The target is a chalcone isomerase family protein from Bowmanella denitrificans: MTVKYYLVLISLLFSLSVQASPISDLKLVGQARLSLWVWDIYDSSLYTADGTYQPERFPQVLQIRYLRDIKAQELLETTAEQWQKLGLWSSQSEGWLDQLASLWPDIKRGDTLELEVKPDKTSVFYFNGEELGRIQAPDFADSFLAIWLSENTEYPKVREQLIGRVKT

The starting design is a 66-residue minibinder: DLEERMRGKGKWERIFILREAERKKLFDRIEAIKASPDPDSGPARAELTELREALVDLGPFREDEQ

The two are predicted to dock like this:
Amino acid sequence: MTVKYYLVLISLLFSLSVQASPISDLKLVGQARLSLWVWDIYDSSLYTADGTYQPERFPQVLQIRYLRDIKAQELLETTAEQWQKLGLWSSQSEGWLDQLASLWPDIKRGDTLELEVKPDKTSVFYFNGEELGRIQAPDFADSFLAIWLSENTEYPKVREQLIGRVKT
Amino acid sequence: DLEERMRGKGKWERIFILREAERKKLFDRIEAIKASPDPDSGPARAELTELREALVDLGPFREDEQ
């Protein structure tokens, strides 16, 4: 009897979690559009508890709404490239990319991919509001967020907009 | 050259090396068109459009991609 009721309650709670987004209790810090030549690639937004950014203050949610179709393989290859360029490639990087490959779908224009980094630095990915999976590794959270938020990011204008230093 | 760079590398590092080689090929072709005698011709403009689309499909999010 108890186990059956737990399964029903878990199903109901899971349905409610689909309606709750990771940003519902957070405040916007900043927004930026990534464009390459004539193509708009995505709009990004950074959210924190108080609407200000500090590097080691979590939770942080990075929300990306894509403006074109992108295959999951291209997202993974770009992630690997960015880690190499930032000097963040390590013995853990292959395993992290394998985990991301199991989580990330192909992207269609209008799709949203979100990263929530929790106060314990667990990374949670959401696709169109549905949780995809978790990576419980503080070094992953640091390495992945660095792509946008490092002082050495390839896109310093995007960084300044995301962290609220420059208005969009 | 590529085979030597990939020796001893894991799966994702090999993919990155191959992707960077393809990006370089596309950038080199763009520079060659820009340095050609008639870089604004109809055929040149069409090829530049195709090369830029190919670069976006590789997923380049760099400042040096113009």
């Amino acid at each position: 009897m108890t186990v059956k009721y737990y399964l029903v309650l878990i199903s109901l709670l899971f349905s409610l979690s689909v309606q709750a987004s990771p940003i519902s209790d957070l405040k916007l810090v900043g927004q930026a559009r990534l464009s390459l030549w004539v193509w708009d690639i995505y709009d990004s937004s950074l959210y924190t508890a108080d609407g200000t950014y500090q590097p080691e203050r979590f939770p942080q949610v990075l929300q990306i709404r894509y403006l074109r179709d992108i295959k999951a393989q291209e997202l993974l290859e770009t992630t690997a490239e960015q880690w190499q360029k930032l000097g963040l490639w390590s013995s853990q990087s292959e395993g992290w990319l394998d985990q991301l490959a199991s989580l990330w779908p192909d992207i269609k224009r209008g799709d949203t991919l979100e990263l929530e980094v929790k106060p314990d630095k667990t990374s949670v990915f959401y696709f169109n509001g549905e949780e995809l999976g978790r990576i419980q590794a503080p070094d992953f959270a640091d390495s992945f967020l660095a792509i946008w938020l490092s002082e050495n990011t390839e896109y310093p204008k995007v960084r300044e907009q995301l962290i609220g230093r420059v208005k969009t | 050259d590529l085979e030597e760079r990939m020796r001893g590398k894991g799966k994702w590092e090999r993919i990155f090396i191959l992707r960077e080689a393809e990006r370089k090929k596309l950038f080199d072709r763009i520079e060659a068109i820009k340095a050609s005698p008639d870089p604004d011709s109809g055929p040149a403009r069409a090829e530049l459009t195709e090369l830029r689309e190919a670069l976006v499909d590789l997923g380049p999010f760099r400042e040096d991609e113009q």

The site includes a target helix bearing acidic Glu77 and Glu81, a hydrophobic patch around Leu36, Trp37 and Trp39, and a loop carrying Glu154 and Tyr155. The binder's second helix lies against the acidic helix, its third meets the tryptophans, and its tail reaches the loop. Every structure and outcome here reflects a computer model's prediction rather than a laboratory measurement.

## R19P

Does R19P compromise recognition of the target? Yes, predicted recognition suffers. In the starting design, the binder's Arg19 forms salt bridges with target Glu77 and Glu81 and a hydrogen bond to Thr78. Proline can make none of these and tends to disrupt helices, which may be why the mutant cannot be placed reliably on the target.

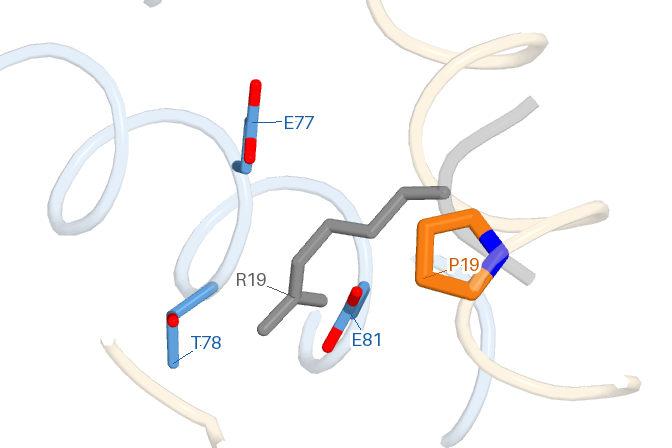
R19P beside target Glu77, Thr78 and Glu81, with the old side chain gray, the new one orange and target residues blue. The close-ups each come from a single predicted structure, whose polar contacts are dashed; the discussion ignores those that don't recur across predictions.

## E13D and F16W

Would E13D with F16W strengthen the binder's grip? No, the modelled grip weakens, and the docking becomes uncertain. The binder's Glu13 originally hydrogen-bonds to target Trp89, while its Phe16 rests against target Glu81 and Gln84. Aspartate may be too short or tryptophan too bulky, but the pair cannot tell us which.

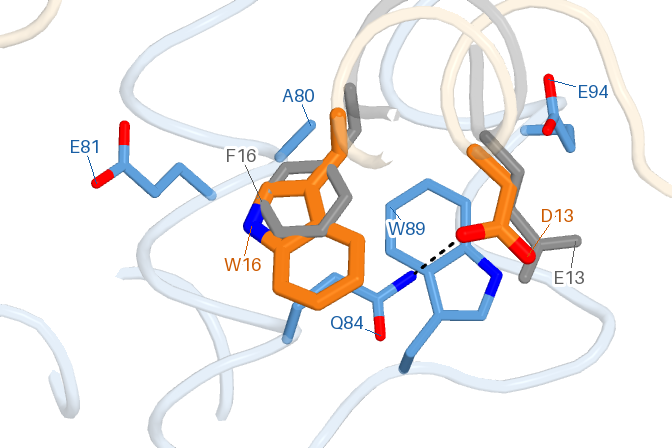
E13D and F16W with target Glu81, Gln84, Trp89 and Glu94.

## R23N

Is the R23N mutant a poorer binder than the running best? No, it is predicted to be equivalent, and the starting design stays. The binder's Arg23 forms a salt bridge with target Glu81, which asparagine only grazes. That bridge seems dispensable here, perhaps because binder Arg19 already pairs with the same glutamate.

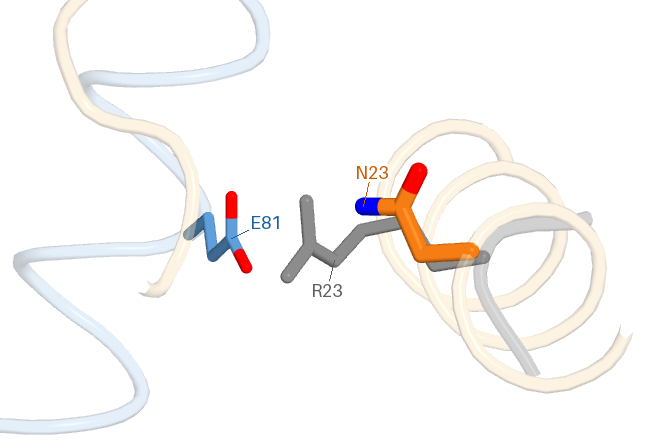
R23N next to target Glu81.

## P60A

Does P60A compromise recognition? No, computed recognition is unaffected, and the mutation is set aside. In the binder's tail, Pro60 only brushes target Leu36 and Tyr155, and alanine still brushes Leu36. There appears to be little packing to lose in this pose.

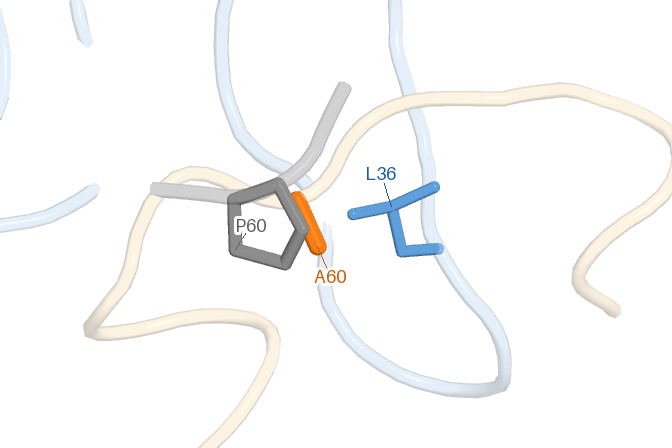
P60A next to target Leu36.

## R62K

Would R62K tighten the hold on the target? No, predicted binding stays roughly where it was, so arginine remains. The binder's Arg62 sits near the like charge of target Lys85, whereas lysine lies against target Glu154 and hydrogen-bonds to it through the backbone. Losses elsewhere may offset this, including the bridge from binder Arg19 to target Glu77.

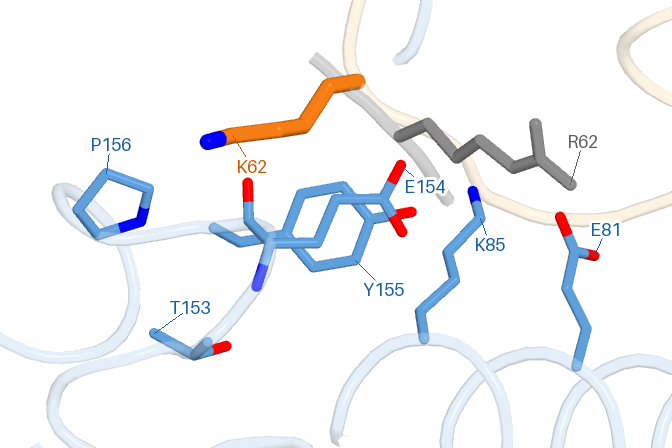
R62K with target Lys85, Glu154 and Tyr155.

## R19E and E63D

Is the mutant carrying R19E and E63D a poorer binder than the running best? Yes, it is expected to be poorer, and no dependable pose emerges. R19E puts a negative charge where the binder faced target Glu77 and Glu81, so repulsion is a likely cause. Binder Glu63 only skimmed the target's Glu154 loop, though its mutation may also contribute.

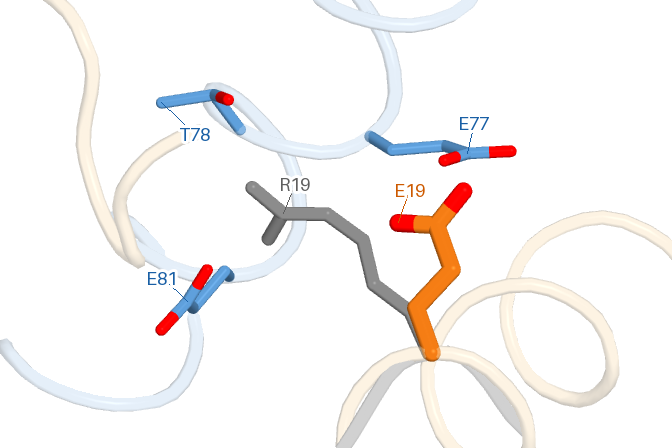
R19E laid onto the earlier design's pose, with target Glu77, Thr78 and Glu81.

## D57A

Does D57A impair recognition of the target? No, predicted recognition is about the same, and the running best is unchanged. The binder's Asp57 forms a salt bridge with target Arg68 but also lies near acidic Glu74. Alanine removes both the attraction and the repulsion, which may roughly cancel.

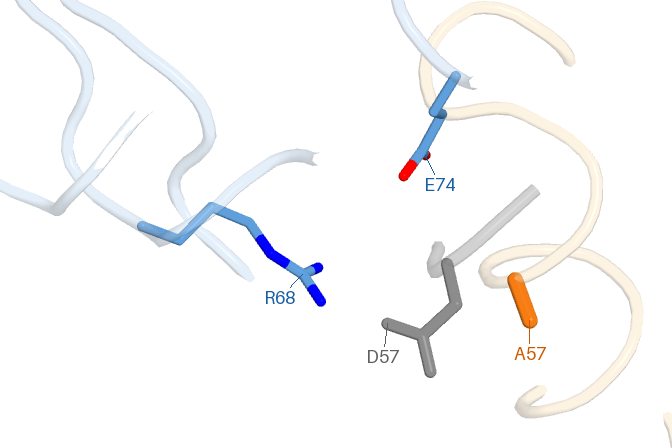
D57A with target Arg68 and Glu74.

## E13I and R52E

Would E13I with R52E strengthen the grip? No, the computed grip is weaker, with no clear placement on the target. Isoleucine cannot reproduce the hydrogen bond from binder Glu13 to target Trp89, and glutamate may cover target Trp37 less well than binder Arg52 does. Either mutation could be responsible.

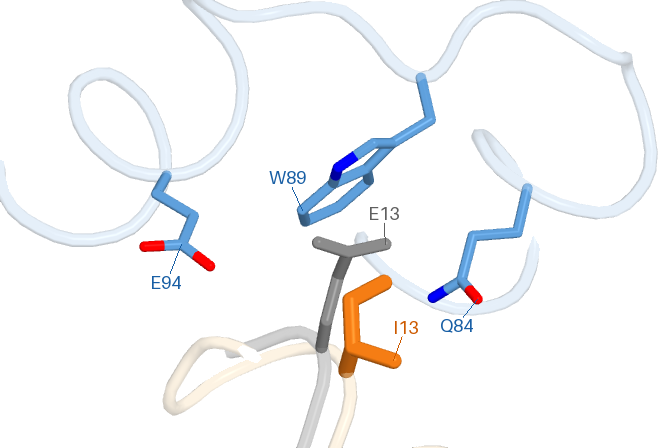
E13I with target Gln84, Trp89 and Glu94.

## E20R and R52K

Do E20R and R52K make a poorer binder than the running best? No, they make an equivalent one in the prediction, and neither is kept. The binder's Glu20 sat near the like charge of target Glu81, but its replacement finds no lasting partner. Binder Lys52 leans on target Trp37 much as arginine did.

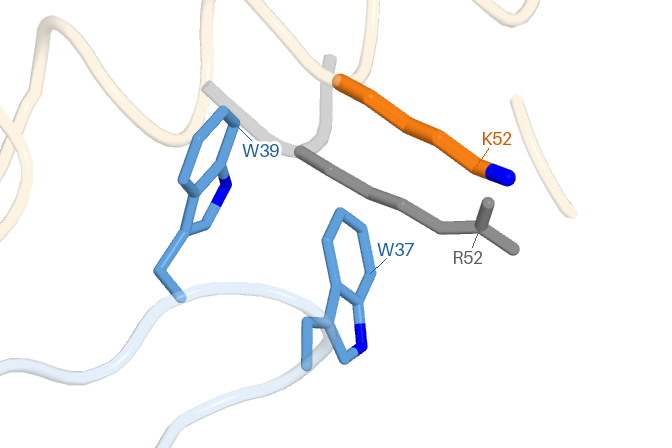
R52K with target Trp37 and Trp39.

## R52Q and R62Q

Do R52Q and R62Q compromise recognition? No, predicted recognition improves, and this mutant becomes the running best. The binder's Gln52 lies against both target Trp37 and Trp39, where arginine met only Trp37. Its Gln62 makes little contact but removes a positive charge near target Lys85.

Farther away, binder Trp12 trades contact with target Gln73 for Glu77 and Ala80. Fuller coverage of the target's tryptophans is a plausible benefit, but neither mutation can take sole credit.

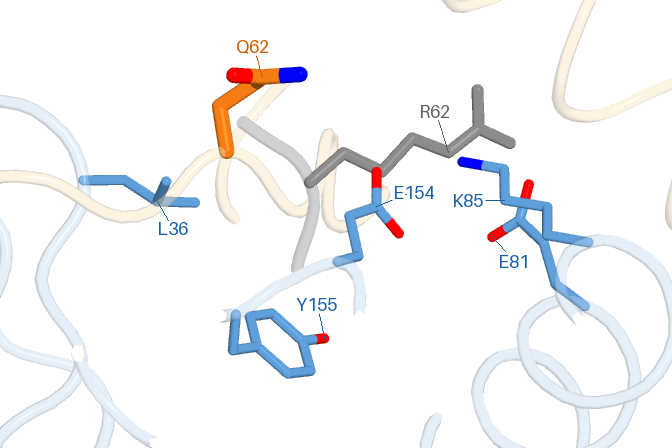
R62Q with target Leu36, Lys85 and Glu154.

## F16W and E53D

Would F16W with E53D strengthen the hold on the target? No, the modelled hold weakens, and the pose shifts. Binder Trp16 gains a hydrogen bond to the backbone of target Glu81 but loses phenylalanine's contact with Lys85. The binder's shorter Asp53 gives up a salt bridge to target Arg68 and scarcely reaches Trp39. Both mutants containing F16W have fared worse, although neither isolates it.

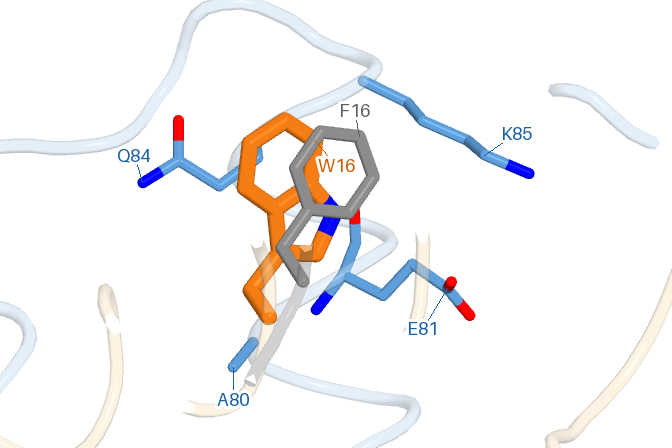
F16W with target Ala80, Glu81, Gln84 and Lys85.

## R19N and R23A

Is the mutant carrying R19N and R23A a poorer binder than the running best? Yes, it is predicted to be far poorer, and its docking is unresolved. The binder loses both arginines that paired with target Glu77 and Glu81. Since R23N alone was tolerated earlier, the likely cause is losing Arg19, or leaving this acidic patch without either positive partner.

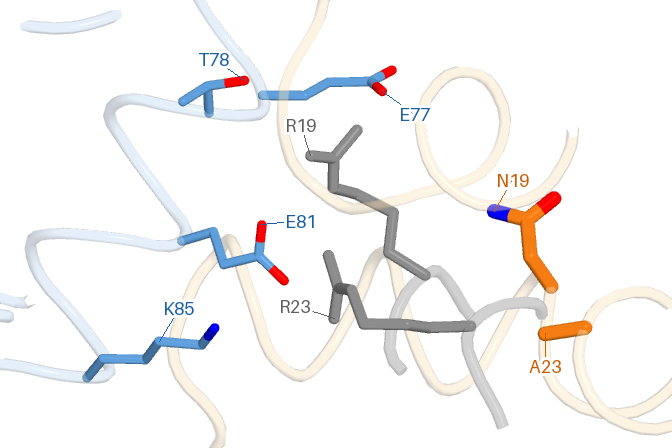
R19N and R23A laid onto the earlier design's pose, with target Glu77, Thr78, Glu81 and Lys85.

## W12Y

Does W12Y compromise recognition? No, computed recognition improves, and Tyr12 joins the running best. Tyrosine keeps tryptophan's packing against target Leu76, Glu77, Ala80, Trp89 and Leu97, along with its backbone hydrogen bond to Gln84. It no longer presses on target Glu94, and binder Glu13 settles against target Trp89. The smaller ring may fit this largely hydrophobic pocket more comfortably, though such similar contacts offer only a partial explanation.

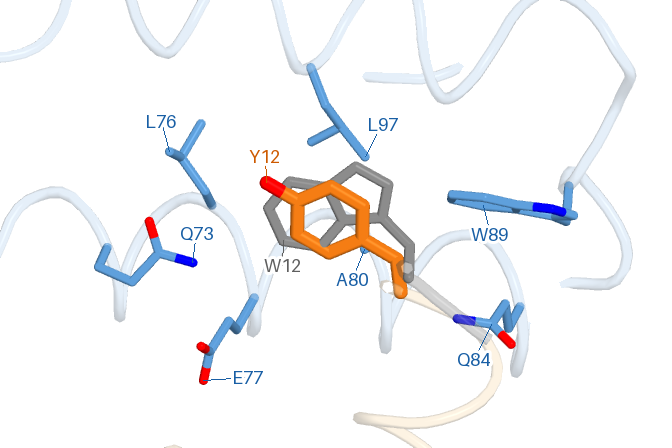
W12Y among target Leu76, Glu77, Ala80, Trp89 and Leu97.

## Q62R

Would Q62R strengthen the grip? Yes, it strengthens predicted binding, and the restored arginine is carried forward. Binder Gln62 hardly reached target Glu154, while Arg62 rests against it. Next door, binder Glu63 gains a backbone-to-backbone hydrogen bond with target Glu154 and contact with Tyr155, suggesting a better seated tail.

This hints that R52Q drove the earlier paired gain, but with Tyr12 now present, the preference at position 62 may also have changed.

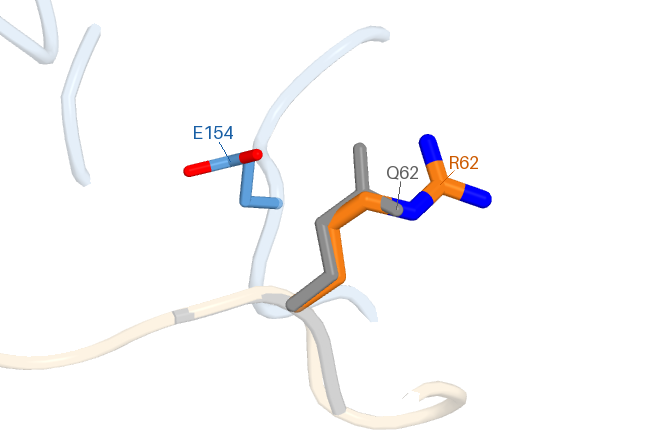
Q62R next to target Glu154.

## E63I

Is the E63I mutant a poorer binder than the running best? Yes, it is expected to be poorer, so glutamate stays. The binder's Glu63 hydrogen-bonds to the backbone of target Lys157 and Val158, near the start of a helix, where exposed amide groups typically welcome a carboxylate. Isoleucine cannot do this and instead meets target Leu36. Binder Gln66 also loses contacts with target Ser35, Leu36 and Trp37, as though the tail has lost an anchor.

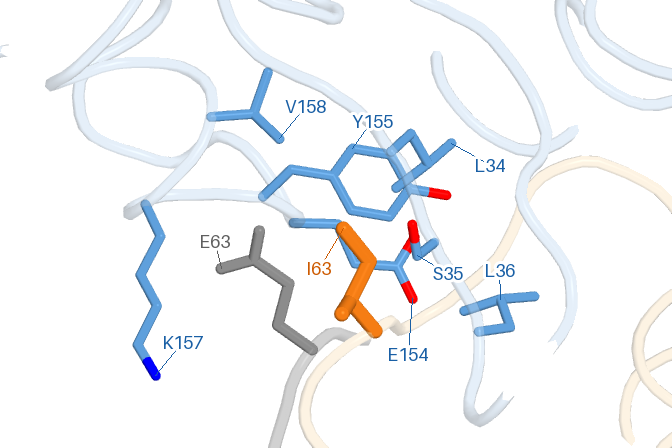
E63I with target Leu36, Glu154, Lys157 and Val158.

## D57K and P60M

Do D57K and P60M compromise recognition? Yes, modelled recognition is compromised, and both are dropped. Binder Lys57 forfeits the salt bridge to target Arg68, and Met60 meets target Leu36 in place of proline's partners, Leu34 and Tyr155. The backbone bond between binder Glu63 and target Glu154 also disappears. Alanine was tolerated at each position earlier, so the trouble may be added positive charge, added bulk, or a tail that now depends more on proline.

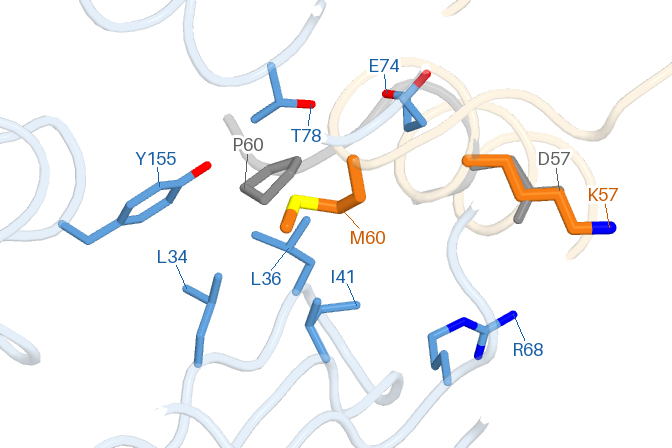
D57K and P60M, with the old binder laid onto the new pose, near target Leu34, Leu36, Arg68, Glu74 and Tyr155.

## What this target wants

The overall best design carries W12Y and R52Q and is predicted to bind far better than the start, with a confidently modelled interface: DLEERMRGKGKYERIFILREAERKKLFDRIEAIKASPDPDSGPARAELTELQEALVDLGPFREDEQ

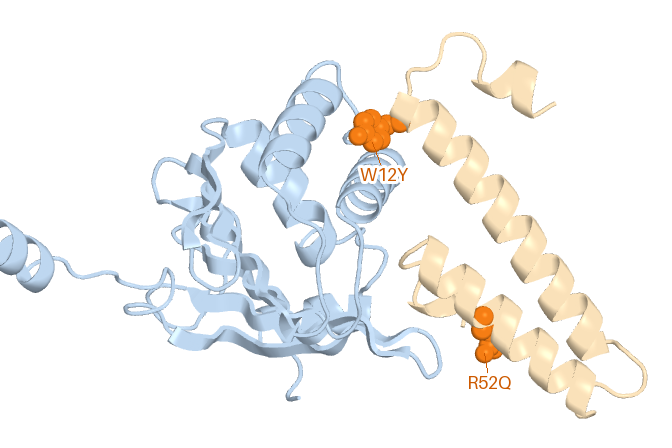
The final complex, with the target pale blue, the binder pale orange and the side chains changed by W12Y and R52Q as orange spheres.

Along the binder's second helix, the predictions favor tyrosine over tryptophan at position 12, in the pocket lined by target Leu76, Trp89 and Leu97. They also favor arginine at 19, facing target Glu77 and Glu81, while binder Arg23 seems secondary. Glu13 and Phe16 look worth keeping in the binder, although that evidence comes from paired mutations.

On the third helix, the favored design covers the target's Trp37 and Trp39 with neutral Gln52 and hydrophobic Val56, the latter never varied. In the tail, it uses the long side chain of Arg62 against target Glu154 and the carboxylate of Glu63 against the backbone of target Lys157 and Val158.

The predictions argue against proline at binder position 19, stripping or reversing the positive charge opposite the acidic helix, and replacing Glu63 with a hydrophobic residue. More tentatively, they discourage extra bulk at binder positions 16 and 60, and a positive charge at 57, beside the target's Arg68.